Client: The target is a LexA repressor DNA-binding domain-containing protein from Paenibacillus: MKPLSKRQYAALQAIIKLSEDHGYPPTVREIMKEIELTSSSTVQVLLDKLEAKGYIKREGKTPRALTVLIRA

The starting nanobody, numbered sequentially, is: EVQLQASGGGLVQAGGSLRLSCAASGSLDDSWSRAWYRQSPGKERELVAKSKRGIIKYADSVKGRFTISNDAAKNTVDLQMNSLKPEDTAVYYCNALRIGFENGPLRVEAVWGQGTQVTVSS

Structure prediction before any mutation:
Amino acid sequence: MKPLSKRQYAALQAIIKLSEDHGYPPTVREIMKEIELTSSSTVQVLLDKLEAKGYIKREGKTPRALTVLIRA
Amino acid sequence: EVQLQASGGGLVQAGGSLRLSCAASGSLDDSWSRAWYRQSPGKERELVAKSKRGIIKYADSVKGRFTISNDAAKNTVDLQMNSLKPEDTAVYYCNALRIGFENGPLRVEAVWGQGTQVTVSS
């Protein structure tokens, strides 16, 4: 896998921590607050980089294998 | 696929007890955490109890009163609620969560049961 910047690593760790705390993946705003940034667009760029580097995959649908699932 | 169904909610007097049960439709191995959350009207959902690989965590407000347990024979995750207070009134949700890099990108797999209402009267 390609190496991460300090900010990219912090964003990835925030996703893990917030997911464990909440029971589902965090929003961009929740990540922004966790890593103490003030711009959601900056967080969006970090997430784009993480996805391009193969660290995350983002989908709003349910199947579980490659997607974040929230089931009622 | 894993599906969860919560049951056992109801109306109870303060000081009473209830046992909530969360039946899983598939097998949950030790890579899955199991948890109960609750949500009162006008509040955000909060963690009540969580179990992962033998490590158990409770919210401070329920510690000593609630017990989370697994029942392998019934394939359930149960929440025993004792010494209930009116502030425990909420919709209770069970959750299973698996996070990891299984040969690829980070996967966050979350399964939620339907809520079960718990109402504690004075």

Consultant: None of these binders has been made or tested, so structures and binding effects alike are predictions.

Client: Would L97I+R107K+E109I help or hurt the interaction?

Consultant: It is predicted to hurt badly. In the binder's CDR3, L97 rests against target G23, while R107 and E109 have no steady contact. The variant has no reliable pose. Branching close to the backbone may spoil the fit at 97, but the swaps can't be separated.

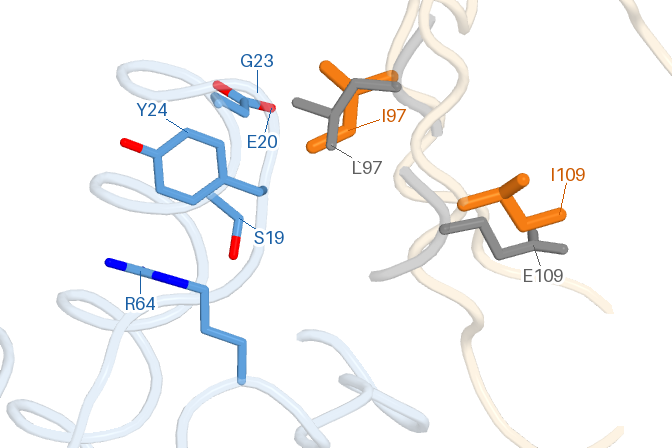
L97I and E109I near target G23, Y24 and R64, with old side chains gray, new ones orange and target residues blue. Throughout, dashed lines are the polar contacts of just the one model drawn; the text goes by what most predictions agree on, which may be fewer bonds.

Client: Does K57R+R107V+V108I give the target a stronger partner?

Consultant: Yes, a stronger one by prediction, and it becomes the parent. In CDR2, R57 forms a salt bridge with target D21 that lysine lacks. In CDR3, I108 keeps valine's packing on target S19 and P25 but loses V68, and position 107 still has no steady contact. Binder E109 also gains target L69. No single swap can take the credit.

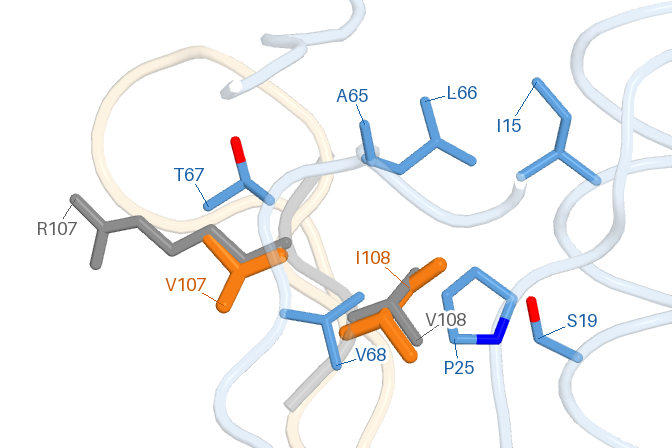
V108I and R107V near target S19, P25 and V68.

Client: Does A110Q gain or lose affinity?

Consultant: It loses a great deal of predicted affinity. Binder A110, in CDR3, shares a backbone hydrogen bond with target L69, and with glutamine no dependable pose emerges. A flexible polar side chain may suit this spot poorly.

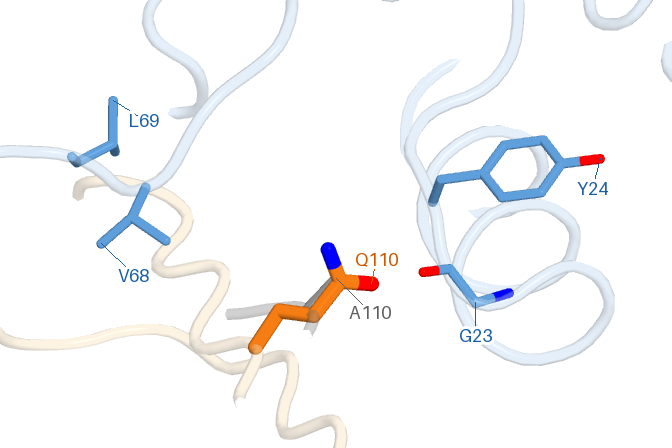
A110Q near target G23, Y24 and L69.

Client: Would V111W help or hurt?

Consultant: Neither, really, in the predictions, so the parent stays. Binder V111 has no steady contact. Tryptophan reaches target R71, but binder E109 loses L69, and the two changes may cancel.

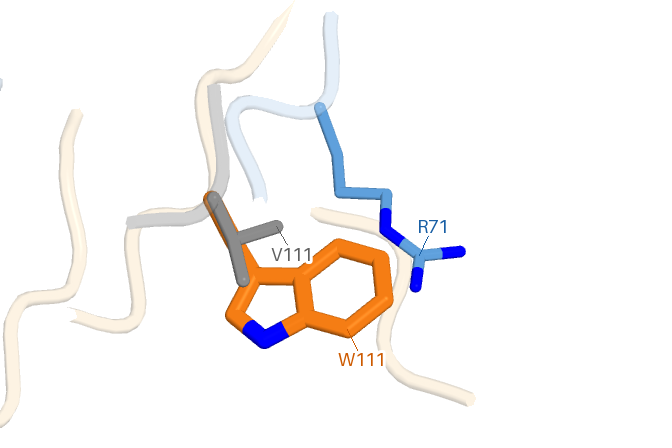
V111W beside target R71.

Client: Does R57K+A110S make a stronger partner?

Consultant: No, a computationally equivalent one, and it isn't kept. K57 gives up the salt bridge to target D21. S110 retains the backbone bond to target L69 and adds a hydrogen bond to the G23 backbone, while binder N95 and W112 lose theirs to G23. The salt bridge looks dispensable, unless serine compensates.

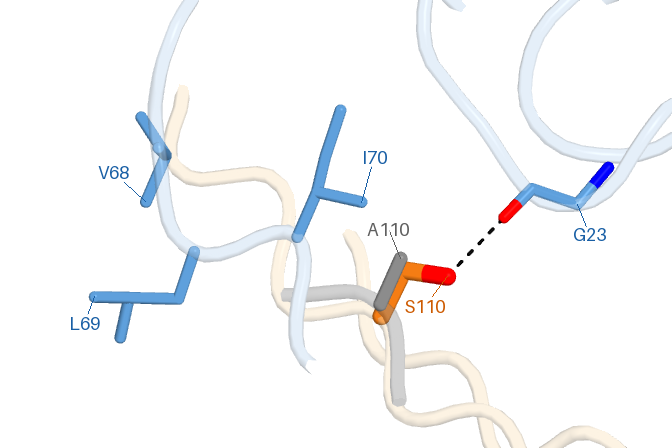
A110S near target G23 and L69.

Client: What does L106V do to affinity?

Consultant: Predicted affinity falls sharply. In CDR3, L106 lies against target I16 and pairs its backbone with target Y55. The valine variant can't be placed with confidence, perhaps because the shorter, branched side chain can't fill that hydrophobic site.

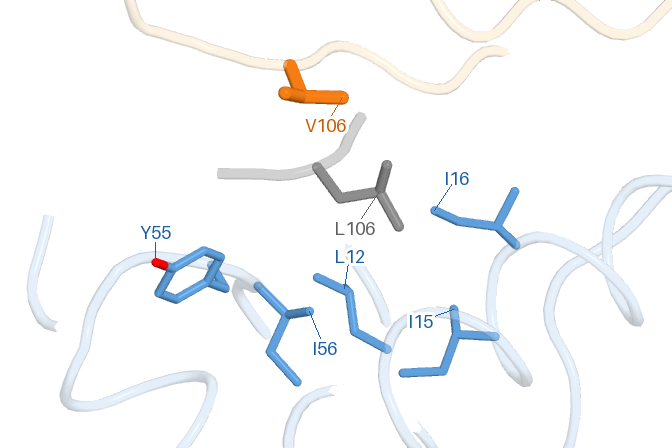
L106V overlaid on the parent's pose, near target I16 and Y55.

Client: Would P105V help or hurt?

Consultant: It is expected to help, and this is the new parent. Binder P105 contacts target I56 and K57, while valine keeps only I56. Binder L106 gains target I56 and A110 gains target Y24, although binder K52 loses a salt bridge to target E20. Removing proline's constraint plausibly lets CDR3 settle closer while keeping a nonpolar group there.

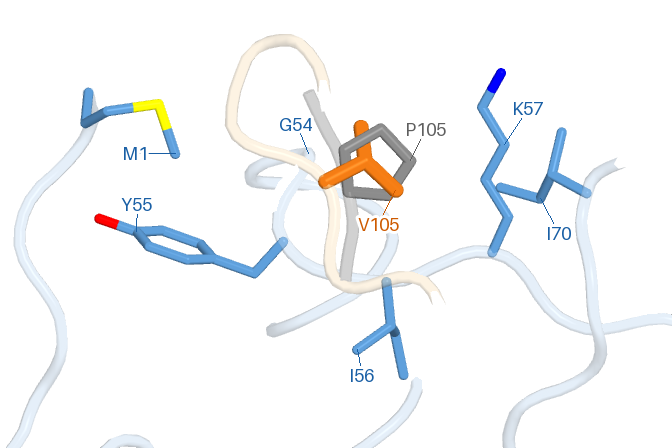
P105V near target I56 and K57.

Client: Is N95D+G104S a stronger partner than the parent?

Consultant: No, a far weaker one by prediction. Binder N95 hydrogen-bonds to the target's G23 backbone, and binder G104 only grazes target G54 and Y55. The variant has no trustworthy pose. Aspartate lacks asparagine's side-chain donor and serine restricts the loop more than glycine, so either could be responsible.

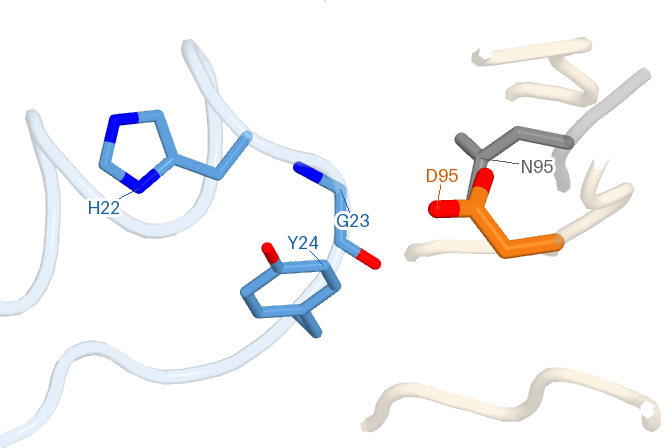
N95D near target H22, G23 and Y24.

Client: Does K50R+K52Y+N95P gain or lose affinity?

Consultant: The computed loss is large. In CDR2, K50 hydrogen-bonds to the backbone of target E20 and K52 just brushes that residue. No convincing pose remains after the swaps. Proline can't supply N95's bond to target G23, but the bulkier CDR2 residues may also interfere.

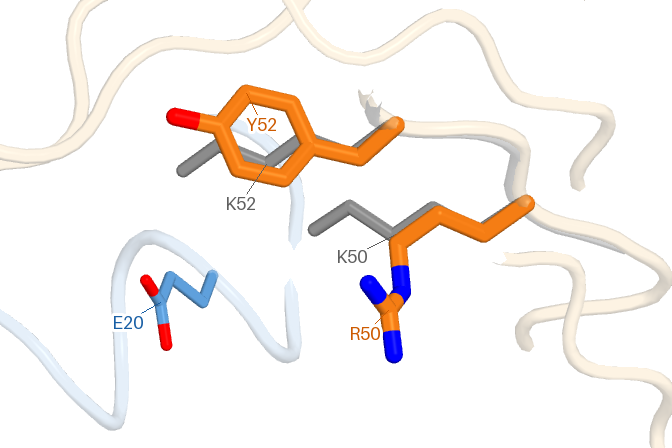
K50R and K52Y overlaid on the parent's pose, beside target E20.

Client: Would W32Y+L97V+E109S help or hurt?

Consultant: It should hurt severely, according to the predictions. Binder W32, in CDR1, has no steady contact, while L97 meets target G23 and E109 meets target L69. The variant's placement is uncertain. Shortening both contacting side chains could remove useful packing.

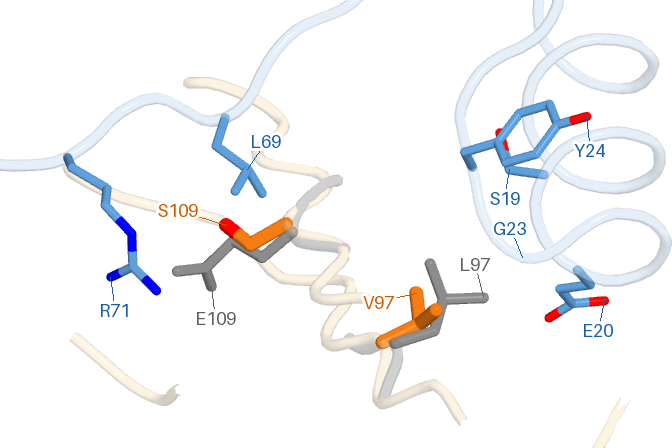
L97V and E109S overlaid on the parent's pose, near target G23 and L69.

Client: Does L97V+G104S give a stronger partner?

Consultant: No, it is modelled as much weaker, again without a reliable pose. The swaps alter the residue covering target G23 and the glycine beside target G54 and Y55. Every variant replacing L97 fares poorly, which suggests leucine's shape matters, but each includes other swaps.

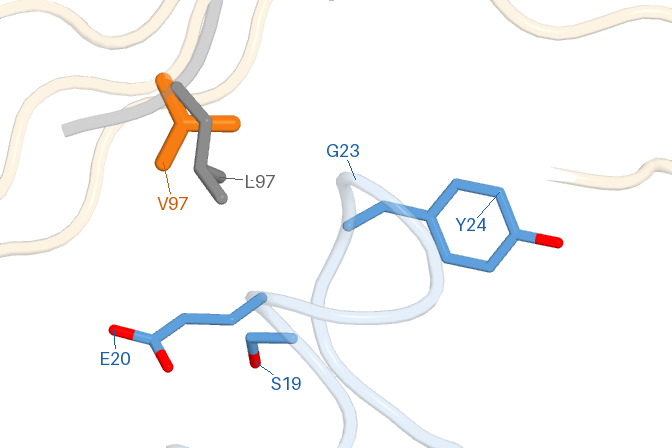
L97V overlaid on the parent's pose, near target E20 and G23.

Client: Does F101Y+V105T gain or lose affinity?

Consultant: It loses predicted affinity. In CDR3, F101 packs against target I16, whereas tyrosine only skims L12 and I16. T105 keeps target I56 and adds a hydrogen bond to the G54 backbone. Both swaps bring hydroxyls to nonpolar contacts, and the new bond apparently doesn't repay the cost.

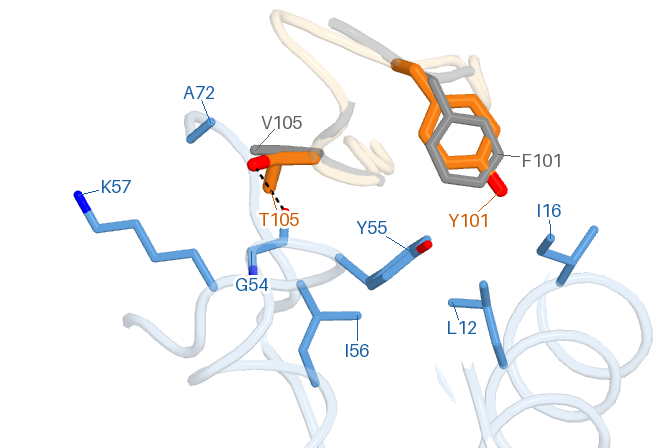
V105T and F101Y near target L12, I16, G54 and I56.

Client: Would V105Q+E109I help or hurt?

Consultant: The forecast is that it hurts considerably. Q105 still meets target I56, while I109 trades glutamate's packing on target L69 for a glancing contact with I70. Added polarity at 105 may contribute, but these modest contact changes don't explain so large a drop.

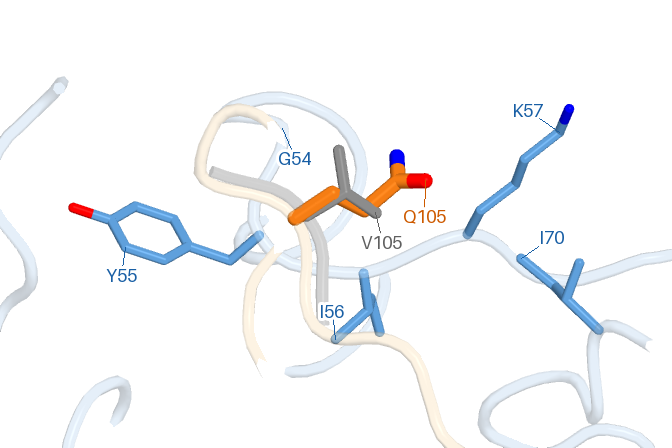
V105Q near target G54, I56 and K57.

Client: Does I55T+A110Y make a stronger partner?

Consultant: Yes, a stronger one in the predictions, and it becomes the parent. Binder position 55, in CDR2, has no steady contact either way. A110 touches target Y24, and tyrosine covers both Y24 and P25. Ring packing is the likely benefit, though the swap isn't isolated. It also suggests that glutamine's problem here isn't simply size.

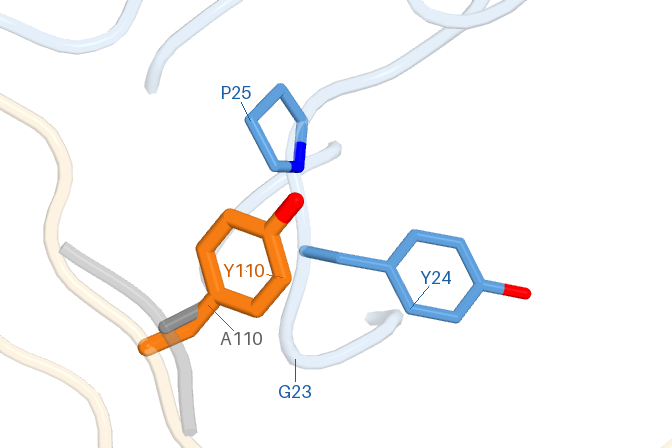
A110Y near target Y24 and P25.

Client: Does L106F gain or lose affinity?

Consultant: It loses heavily, by prediction. Binder L106 now nestles among target I15, I16 and I56, with its backbone bonded to Y55. Phenylalanine yields no dependable pose. Since valine also does poorly, this site seems to need leucine's shape as well as its hydrophobicity.

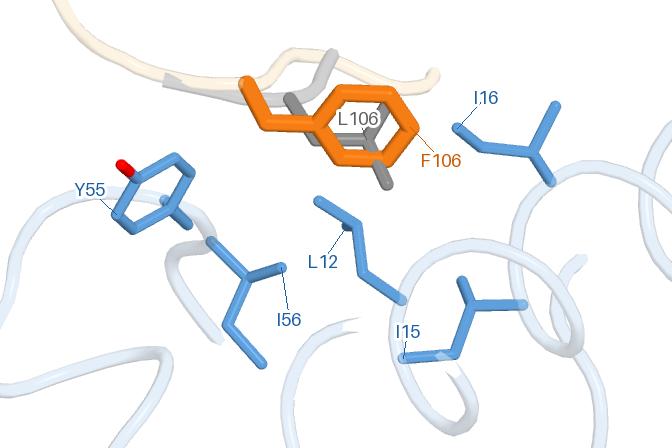
L106F near target I15, I16, Y55 and I56.

Client: Would R98F+G104L+I108M help or hurt?

Consultant: It is predicted to hurt badly. In CDR3, F98 gains packing on target R71, L104 grazes target G54 and Y55, and M108 keeps target S19 and P25. Binder S31 also hydrogen-bonds to R71, but L106 loses target I15. Losing glycine's flexibility may unseat L106, although the contacts don't settle the cause.

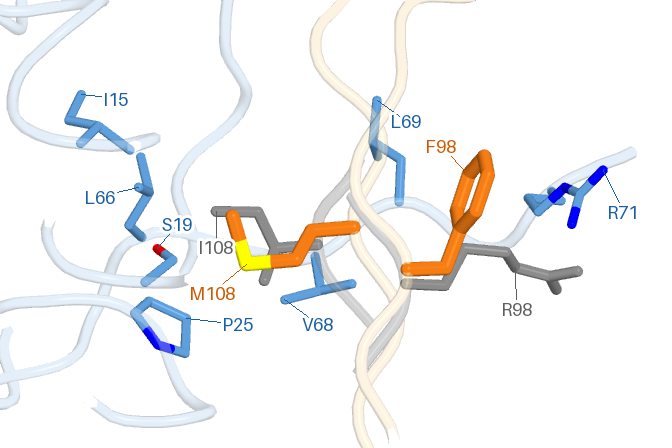
I108M and R98F near target S19, P25 and R71.

Client: Which design is best overall?

Consultant: The one combining K57R+R107V+V108I, P105V and I55T+A110Y. Its predicted binding is far better than the start's, with a confidently modelled interface: EVQLQASGGGLVQAGGSLRLSCAASGSLDDSWSRAWYRQSPGKERELVAKSKRGTIRYADSVKGRFTISNDAAKNTVDLQMNSLKPEDTAVYYCNALRIGFENGVLVIEYVWGQGTQVTVSS

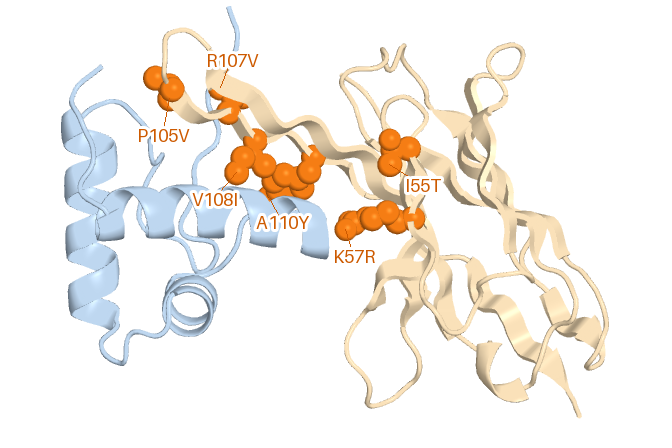
The final complex, with the target pale blue, the binder pale orange and side chains that differ from the start as orange spheres.

Client: What does this target want from a binder?

Consultant: The predictions favor a closely fitted, hydrophobic CDR3. Leucine at 106 sits among target I15, I16 and I56 and pairs its backbone with Y55, with a small nonpolar valine at 105 also on I56. Binder F101 covers target L12 and I16, and I99 covers I16, S19 and E20. Binder I108 lies on target S19 and P25, and an aromatic Y110 on Y24 and P25.

They also favor hydrogen-bonding side chains facing the target's backbone: K50 to E20, N95 to G23, and framework Y37 and W112 to G23, with Y37 also reaching D21. Binder L97 packs alongside on target E20 and G23.

The clearest things to avoid are valine or phenylalanine at 106 and glutamine at 110. On evidence from combined swaps only, the predictions also discourage replacing N95, L97, G104 or E109, or adding polarity at 101 and 105. Extra contacts with target R71 bring no predicted gain in the variants that make them.